# Designing an antibody Fv against a Halanaerobium DUF4911 protein

The target is a DUF4911 domain-containing protein from Halanaerobium, possibly a single domain of it. Its site is mostly helical and mixes hydrophobic, polar and charged side chains.

Target sequence: MENTLKLRYKVDPKQINYIDMIIKAYEGIGIVNVDHDKKGEIWIDVTRGTKKEVKAVMEDLGKQFTVELISEP

Starting Fv: VH: QVELVQSGAEVKKPGESLKISCKGSGYTSGIWFIGWVRQAPGKGLEWMGIIFLILPRSRYSPSFQGQVTISADKSISTAYLQWSSLKASDTAMYYCATFVFSPEQKDYWGQGTLVTVSS VL: DIALTQPASVSGSPGQSITISCTGTSSDVGGYNLVSWYQQHPGKAPKLMIYDDSNRLSGVSNRFSGSKSGNTASLTISGLQAEDEADYYCSSTEDYLTNVVFGGGTKLTVL

The predicted pose of the binder on its target:
């Protein structure tokens, strides 16, 4: 199964734990990883089946604080 | 300042339906879930369940699965707790609550809705 | 399923320290469950005091401290004051707010 896709975001660093909690609460839609070398950068491992849901969650959070999609496959 | 405001007290008879509400207000936009807690008169706290507001999804404590419905308005500002057929044992204070993670981690509670179910 | 046992009541005099225990009865307490402590004055909603076993919420007095050892969590209140008289509940959660269990509550009386 090849199908873990990486959505990369630049976010407010203070919100990373909050984002992680939210993504986890949706039971398996993604896994948040912190890029420890680049402040505020994370990637979220998703599948083709969960990519749309994770993007929707992140877009809604972007109404409240900085959430910038950097790249997606 | 976040505030959760609940609907007013209810006096009902067994078998009646009821829907109570919890409306969020304030300048902070950090509310993305609402949890419900029951407290029967003179008793302790019981977790009932939660609703996540961004992609609405309800989760229930095993003791309350199938006993109540937790829902929300499309607006992230209002959550509901609903019974299709009340029992006397549903007599309790019902609180809604949330937790805001940023920038200061803080819980917020509604004032409570007293539901009295009696013959 | 997790069941949390608290003493029904504790008491102390002003200035003393008291400890309220919260003991899990489940053999599954494999160490990932995080304990919170809530204070509730009569007629009021609960208020979170301690989360993640030992972290005080902002604005909570440093007289309140939480700890955990094995299957027992403890809330310690030092320098007891009259306004500390309230009911105290521990809670434990497995899945980030999705399965929360409260203890039965402890009534603290300040003599």
């Amino acid at each position: 199964m090849e199908n873990t896709l990486k959505l990369r975001y630049k976010v407010d660093p203070k919100q990373i734990n909050y984002i992680d909690m939210i993504i986890k609460a949706y039971e398996g839609i993604g896994i948040v990883n912190v890029d420890h070398d680049k402040k505020g950068e994370i990637w979220i491992d998703v599948t083709r089946g969960t990519k749309k849901e994770v993007k929707a969650v992140m877009e809604d959070l972007g109404k409240q604080f900085t959430v910038e999609l950097i790249s997606e496959p | 300042q976040v505030e959760l405001v609940q609907s007013g007290a209810e006096v009902k008879k067994p078998g009646e339906s009821l829907k109570i509400s919890c409306k969020g207000s304030g300048y902070t936009s950090g509310i993305w879930f609402i949890g419900w807690v029951r407290q029967a008169p003179g008793k302790g706290l019981e977790w009932m369940g939660i609703i996540f507001l961004i992609l609405p999804r309800s989760r229930y404590s095993p003791s309350f699965q199938g006993q109540v419905t937790i829902s929300a308005d499309k607006s992230i500002s209002t959550a509901y707790l609903q019974w299709s057929s009340l029992k006397a044992s549903d007599t309790a204070m019902y609180y809604c609550a949330t937790f805001v993670f940023s920038p200061e981690q803080k819980d917020y509670w509604g004032q409570g809705t007293l539901v009295t179910v009696s013959s | 399923d997790i069941a949390l046992t608290q003493p029904a009541s504790v008491s102390g005099s002003p200035g003393q320290s008291i400890t309220i225990s919260c003991t899990g009865t489940s053999s599954d307490v494999g160490g990932y469950n995080l304990v919170s402590w809530y204070q509730q004055h009569p007629g009021k909603a609960p208020k979170l005091m301690i989360y993640d076993d030992s972290n005080r919420l902002s604005g909570v007095s440093n007289r309140f401290s939480g700890s955990k050892s094995g299957n027992t969590a403890s809330l310690t209140i030092s320098g007891l004051q009259a306004e500390d008289e309230a009911d105290y509940y521990c809670s434990s959660t497995e899945d980030y707010l999705t399965n929360v269990v409260f203890g039965g509550g402890t009534k603290l009386t300040v003599l």

The site includes target Y18, M21, I22, A25 and Y26, the loop residue E27, and a second stretch from E53 to F65. Numbering is sequential along each chain. Binder residues are marked heavy or light, and all others belong to the target. All structures and outcomes here come from a computational model, not from experiments. The parent sequence is the best design so far, initially the starting Fv.

1. Heavy L53 grazes target Y26, and heavy R59 forms a salt bridge with E27. What follows from heavy L53E and heavy R59F? Prediction: The candidate is less likely to bind, by the model, and has no reliable pose. Phenylalanine cannot keep the salt bridge, which may contribute.

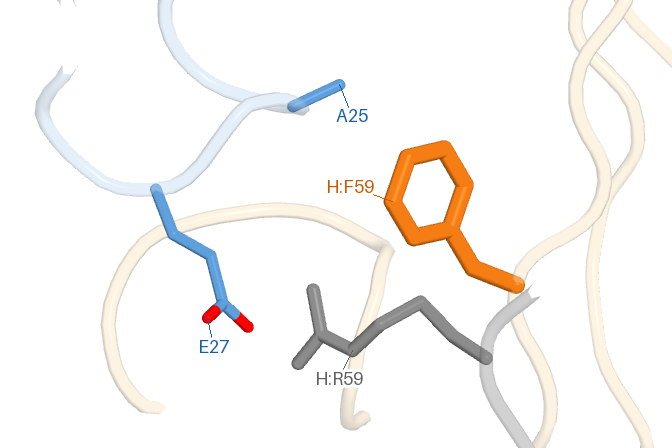
Heavy R59F beside target A25 and E27, with the old side chain gray, the new one orange and target residues blue. Each close-up shows one of several predicted models, with close polar atoms joined by dashes; the discussion ignores those that don't recur across predictions.

2. Heavy I54 rests against target V57 and D60, and heavy F101 against Y18 and M21. How do heavy I54V and heavy F101S fare? Prediction: The model finds binding more likely, and this becomes the parent sequence. The valine touches D60 and makes a backbone hydrogen bond to Y26. The serine touches Y18 and hydrogen-bonds to Q15, while heavy R59 gains a bond to the A25 backbone. Smaller side chains may let the loops settle closer.

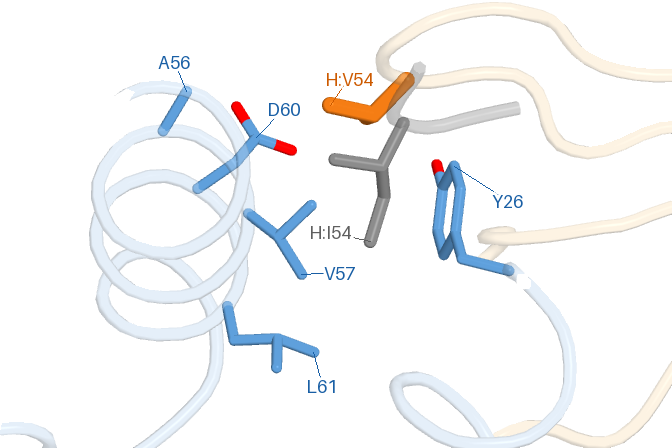
Heavy I54V among target Y26, V57 and D60.

3. The backbone of heavy S29 hydrogen-bonds to target Q64, and heavy Q105 brushes K14. What do heavy S29D and heavy Q105L do? Prediction: Binding is less likely in the model. The aspartate only skims Q64 and the leucine finds no lasting partner, so the lost hydrogen bond is a plausible cause.

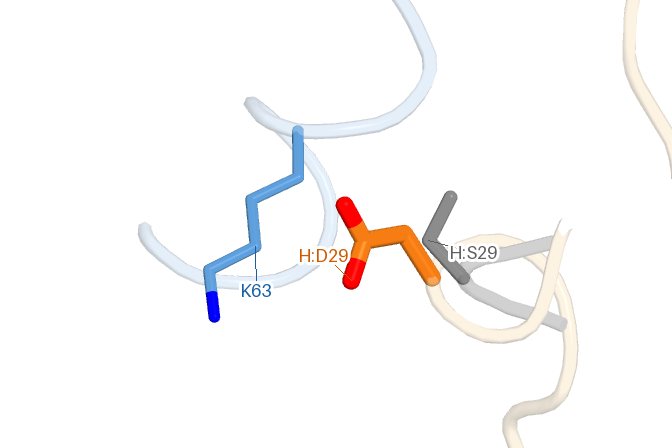
Heavy S29D beside target K63.

4. Heavy Y27 lightly touches target Q64, while heavy F52 lies against A25 and Y26. What about heavy Y27F with heavy F52W? Prediction: The model rates this candidate less likely to bind and cannot place it confidently. Tryptophan may be too large here, though the lost hydroxyl could also matter.

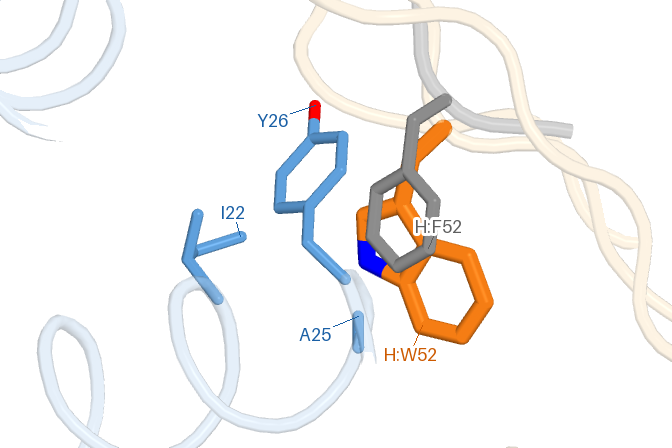
Heavy F52W near target I22, A25 and Y26.

5. Heavy S101 engages target Q15 and Y18, whereas light Y32 and light Y96 have no stable contacts. What is the effect of heavy S101Y, light Y32L and light Y96I? Prediction: Modelled binding becomes far less likely, with no dependable pose. Tyrosine might disrupt the bonds to Q15, but the light-chain substitutions could share responsibility.

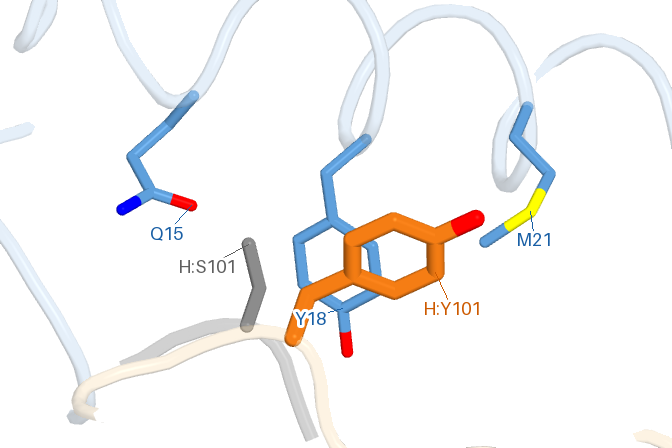
Heavy S101Y near target Q15, Y18 and M21.

6. Heavy F99 presses on target Y18, heavy S102 hydrogen-bonds to the Q64 backbone, and light Y96 lacks a regular partner. How do heavy F99N, heavy S102G and light Y96V compare with the parent sequence? Prediction: The candidate is much less likely to bind, by the model. Its pose is uncertain, but losing aromatic packing against Y18 is one possible cost.

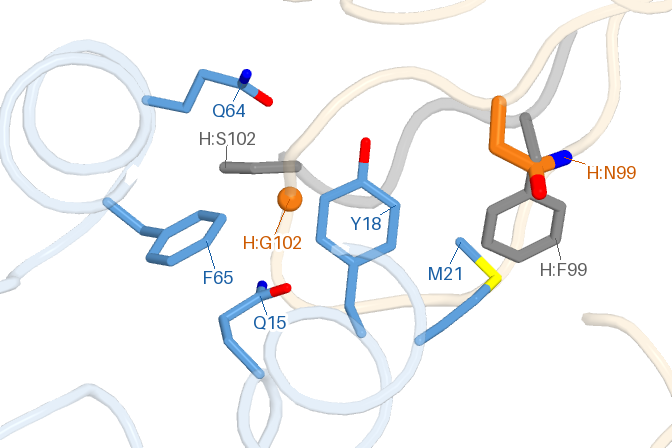
Heavy S102G and heavy F99N, laid onto the earlier design's pose, near target Q15, Y18 and Q64.

7. Heavy R57 holds target Y26 and forms a salt bridge with E53, heavy F99 meets Y18, and light D52 grazes N17. What happens with heavy R57L, heavy F99A and light D52F? Prediction: The computed likelihood of binding falls sharply, and no clear pose emerges. Leucine lacks arginine's charge and alanine lacks the ring, so separate anchors may be lost together.

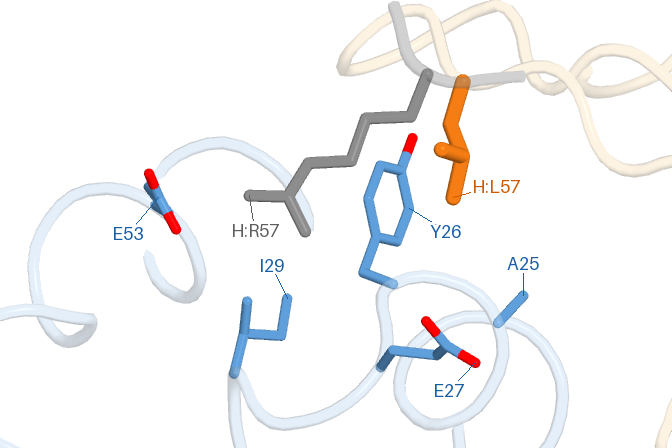
Heavy R57L near target Y26, E27 and E53.

8. In CDR-H1, heavy S29 bonds to target Q64, heavy W32 spans I22, Y26, V57, D60 and L61, and heavy F33 covers M21 and I22. What comes of heavy S29Y, heavy W32K and heavy F33V? Prediction: Binding is about as likely as before, by the model, and the parent sequence stays. The tyrosine meets K63, and the lysine touches I22, pairs with D60 and hydrogen-bonds to Q64. These gains may offset the valine's lack of contact and a loosened hold by heavy S101.

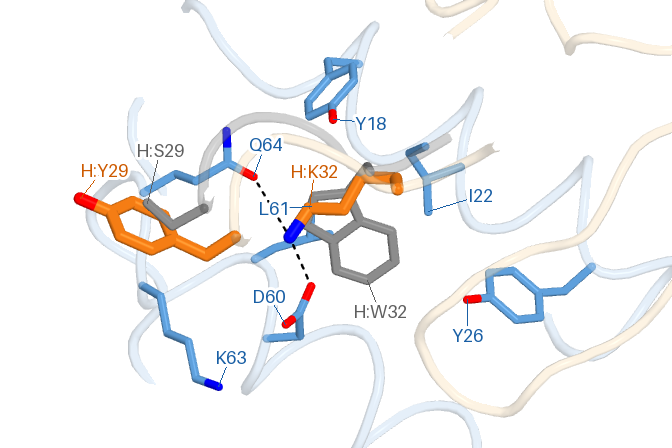
Heavy W32K and heavy S29Y among target I22, D60, K63 and Q64.

9. Heavy W32 has the same broad footprint, heavy L55 contacts target Y26, E53 and V57, and heavy S101 engages Q15 and Y18. What do heavy W32Y, heavy L55Q and heavy S101N bring? Prediction: The model judges binding far less likely and gives no trustworthy pose. Polar glutamine may suit Y26 and V57 poorly, though no substitution is tested alone.

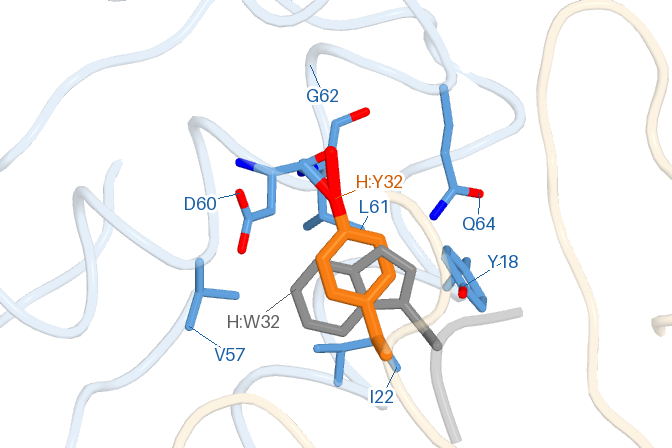
Heavy W32Y among target I22, V57, D60 and L61.

10. Heavy W32 reaches from target I22 across to L61, and heavy S102 bonds to the Q64 backbone. How do heavy W32T and heavy S102G fare? Prediction: The candidate is far more likely to bind, by the model, and becomes the parent sequence. Threonine keeps I22 and hydrogen-bonds to Q64, while glycine just brushes Q15 and Q64. Heavy G30 takes over the bond to Q64 from heavy S29, heavy Y27 bonds to the K63 backbone, and heavy F52 reaches I22. Removing bulk probably lets CDR-H1 reseat. The glycine also appeared in candidate 6, so the accompanying substitutions matter.

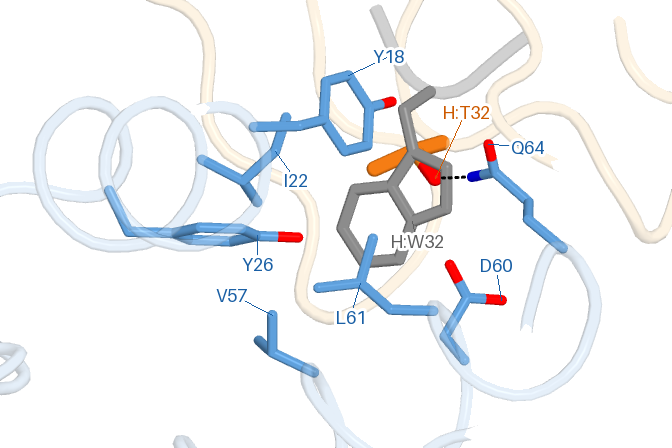
Heavy W32T among target Y18, I22 and Q64.

11. Heavy S29 now grazes target K63, while heavy P56 and light L57 make no consistent contact. What follows from heavy S29D, heavy P56S and light L57P? Prediction: Binding is more likely in the model, and all three enter the parent sequence. Only the aspartate contacts the target, lying against K63. Heavy V54 gains A56 and heavy S101 gains a backbone bond to Q15, though light L97 leaves A25. Negative charge may suit the lysine, and unlike in candidate 3, this position has no bond to Q64 to lose.

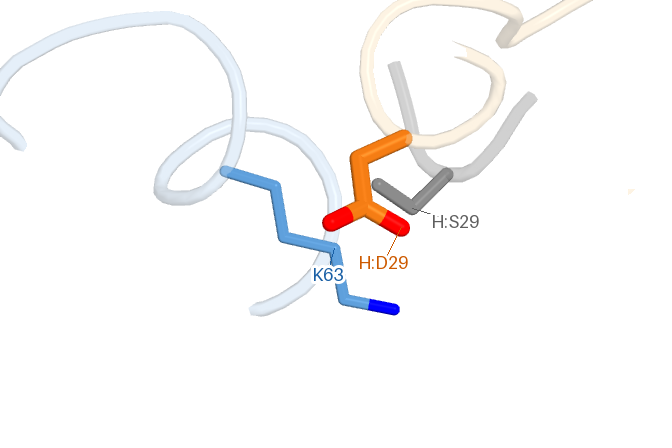
Heavy S29D next to target K63.

12. Heavy G30 makes a backbone hydrogen bond to target Q64, which heavy V100 scarcely reaches. What about heavy G30L with heavy V100Y? Prediction: By the model, this candidate is less likely to bind. Leucine keeps the bond and adds K63, and tyrosine leans on Q64. However, heavy Y27 and heavy D29 lose their hold on K63, and heavy L55 leaves V57, suggesting that added bulk displaces more useful contacts.

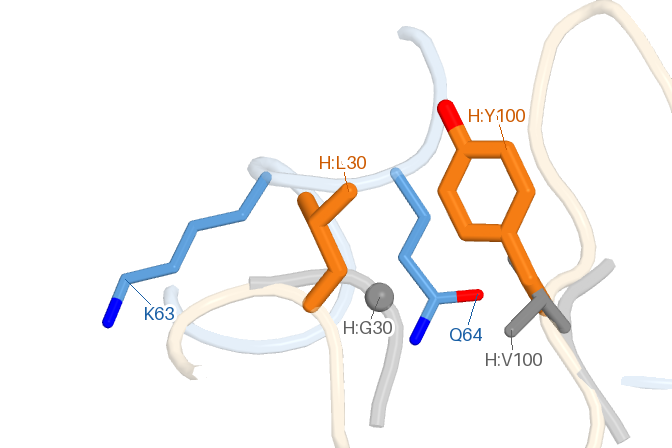
Heavy G30L and heavy V100Y beside target K63 and Q64.

13. Heavy D29 lies against target K63, and heavy L53 skims Y26. What do heavy D29T and heavy L53A do? Prediction: They make binding less likely in the model. Both positions keep their contacts, but heavy Y27 loses its bond to the K63 backbone. That loss, or the missing charge beside the lysine, may be responsible.

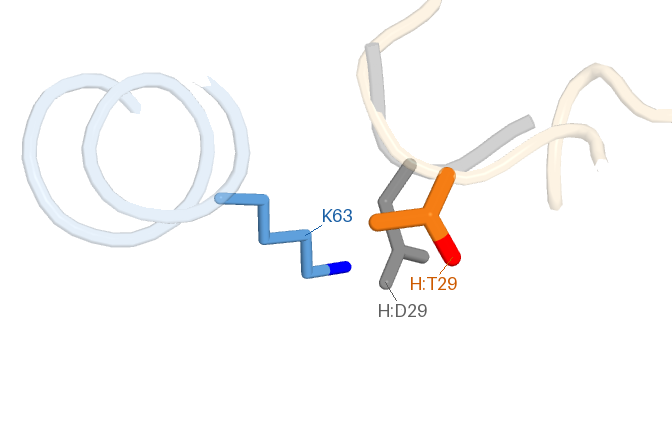
Heavy D29T beside target K63.

14. Heavy D29 meets target K63, heavy F52 covers I22, A25 and Y26, and heavy S101 bonds to Q15 and Q64 while touching Y18 and F65. What results from heavy D29L, heavy F52E and heavy S101D? Prediction: Binding is much less likely, by the model, and the pose is unresolved. Burying carboxylates against largely nonpolar surfaces is probably costly.

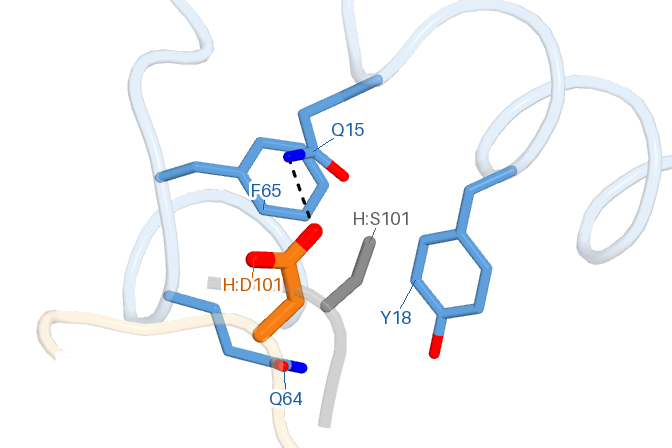
Heavy S101D among target Q15, Y18, Q64 and F65.

15. Heavy V100 brushes target Q64, and heavy G102 now makes a backbone bond to it. How do heavy V100L and heavy G102I fare? Prediction: The model considers binding less likely. Isoleucine contacts Q64 and F65, but leucine has no stable partner, and heavy Y27, heavy G30 and heavy S101 each lose hydrogen bonding. A bulkier CDR-H3 may push those groups out of position.

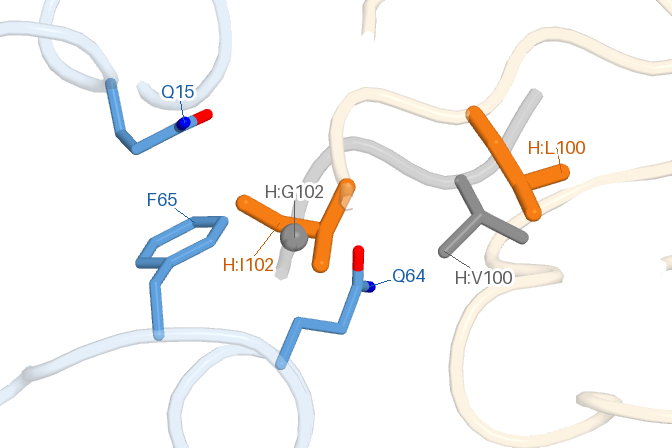
Heavy G102I and heavy V100L near target Q15, Q64 and F65.

16. Heavy G30 and heavy G102 both bond to target Q64, with heavy V100 at its edge. What happens with heavy G30N, heavy V100H and heavy G102L? Prediction: The candidate is computed to be less likely to bind. Asparagine and histidine make only glancing contacts, while leucine touches K14 and makes a backbone bond to Q15. Both bonds to Q64 disappear, as does the one from heavy Y27 to K63, suggesting that the glycines allow a close fit.

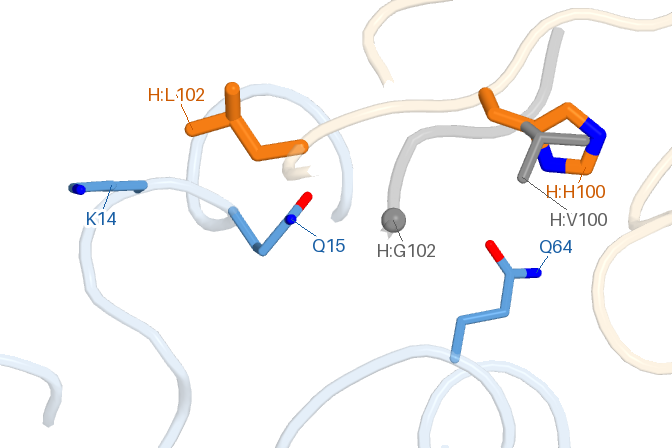
Heavy G102L and heavy V100H near target K14, Q15 and Q64, with the old binder laid onto the new pose.

17. Heavy F99 rests on target Y18, and heavy S101 sits among Q15, Y18, Q64 and F65. What comes of heavy F99Y and heavy S101I? Prediction: The modelled likelihood of binding is essentially unchanged, so the parent sequence stays. Tyrosine only grazes Y18, while isoleucine packs against the serine's partners and keeps the backbone bond to Q64. This packing may compensate for the lost bonds to Q15.

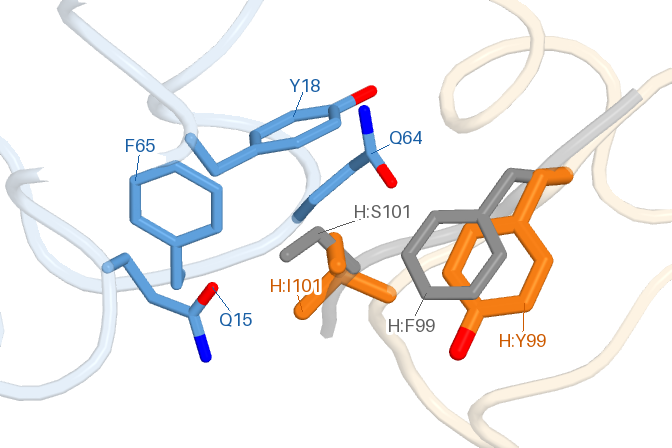
Heavy S101I and heavy F99Y among target Q15, Y18, Q64 and F65.

The best design is candidate 11, which the model finds far more likely to bind than the starting Fv, with a confidently predicted interface. It carries the heavy-chain substitutions S29D, W32T, I54V, P56S, F101S and S102G, plus light L57P.

Final sequence: VH: QVELVQSGAEVKKPGESLKISCKGSGYTDGITFIGWVRQAPGKGLEWMGIIFLVLSRSRYSPSFQGQVTISADKSISTAYLQWSSLKASDTAMYYCATFVSGPEQKDYWGQGTLVTVSS VL: DIALTQPASVSGSPGQSITISCTGTSSDVGGYNLVSWYQQHPGKAPKLMIYDDSNRPSGVSNRFSGSKSGNTASLTISGLQAEDEADYYCSSTEDYLTNVVFGGGTKLTVL

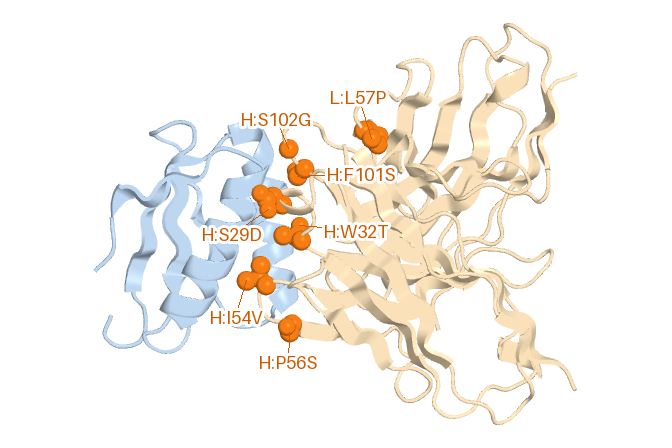
The final complex, with the target pale blue, the binder pale orange and side chains that differ from the start as orange spheres.

The predictions favor compact residues that hydrogen-bond around target Q64: heavy G30, heavy T32, heavy S101 and heavy G102. Isoleucine also appears tolerated at heavy 101. Beside K63, they favor heavy Y27 and, once CDR-H1 has reseated, aspartate at heavy 29.

They also favor hydrophobic coverage of the helices, with heavy F33 and heavy F52 on I22, heavy F99 on Y18, and heavy V54 and heavy L55 on V57. Light Y96 and light L97 add packing around M21, K24 and A25. Basic side chains complete the interface: heavy R57 bonds to the Y26 backbone, heavy R59 pairs with E27, and heavy K74 in the framework pairs with D60.

Because substitutions came in groups, advice on single positions remains an inference. With that limit, the predictions argue against enlarging heavy 30, 100 or 102, placing acids at heavy 52 or 101, removing the ring at heavy 99, or replacing the CDR-H2 arginines with hydrophobic residues.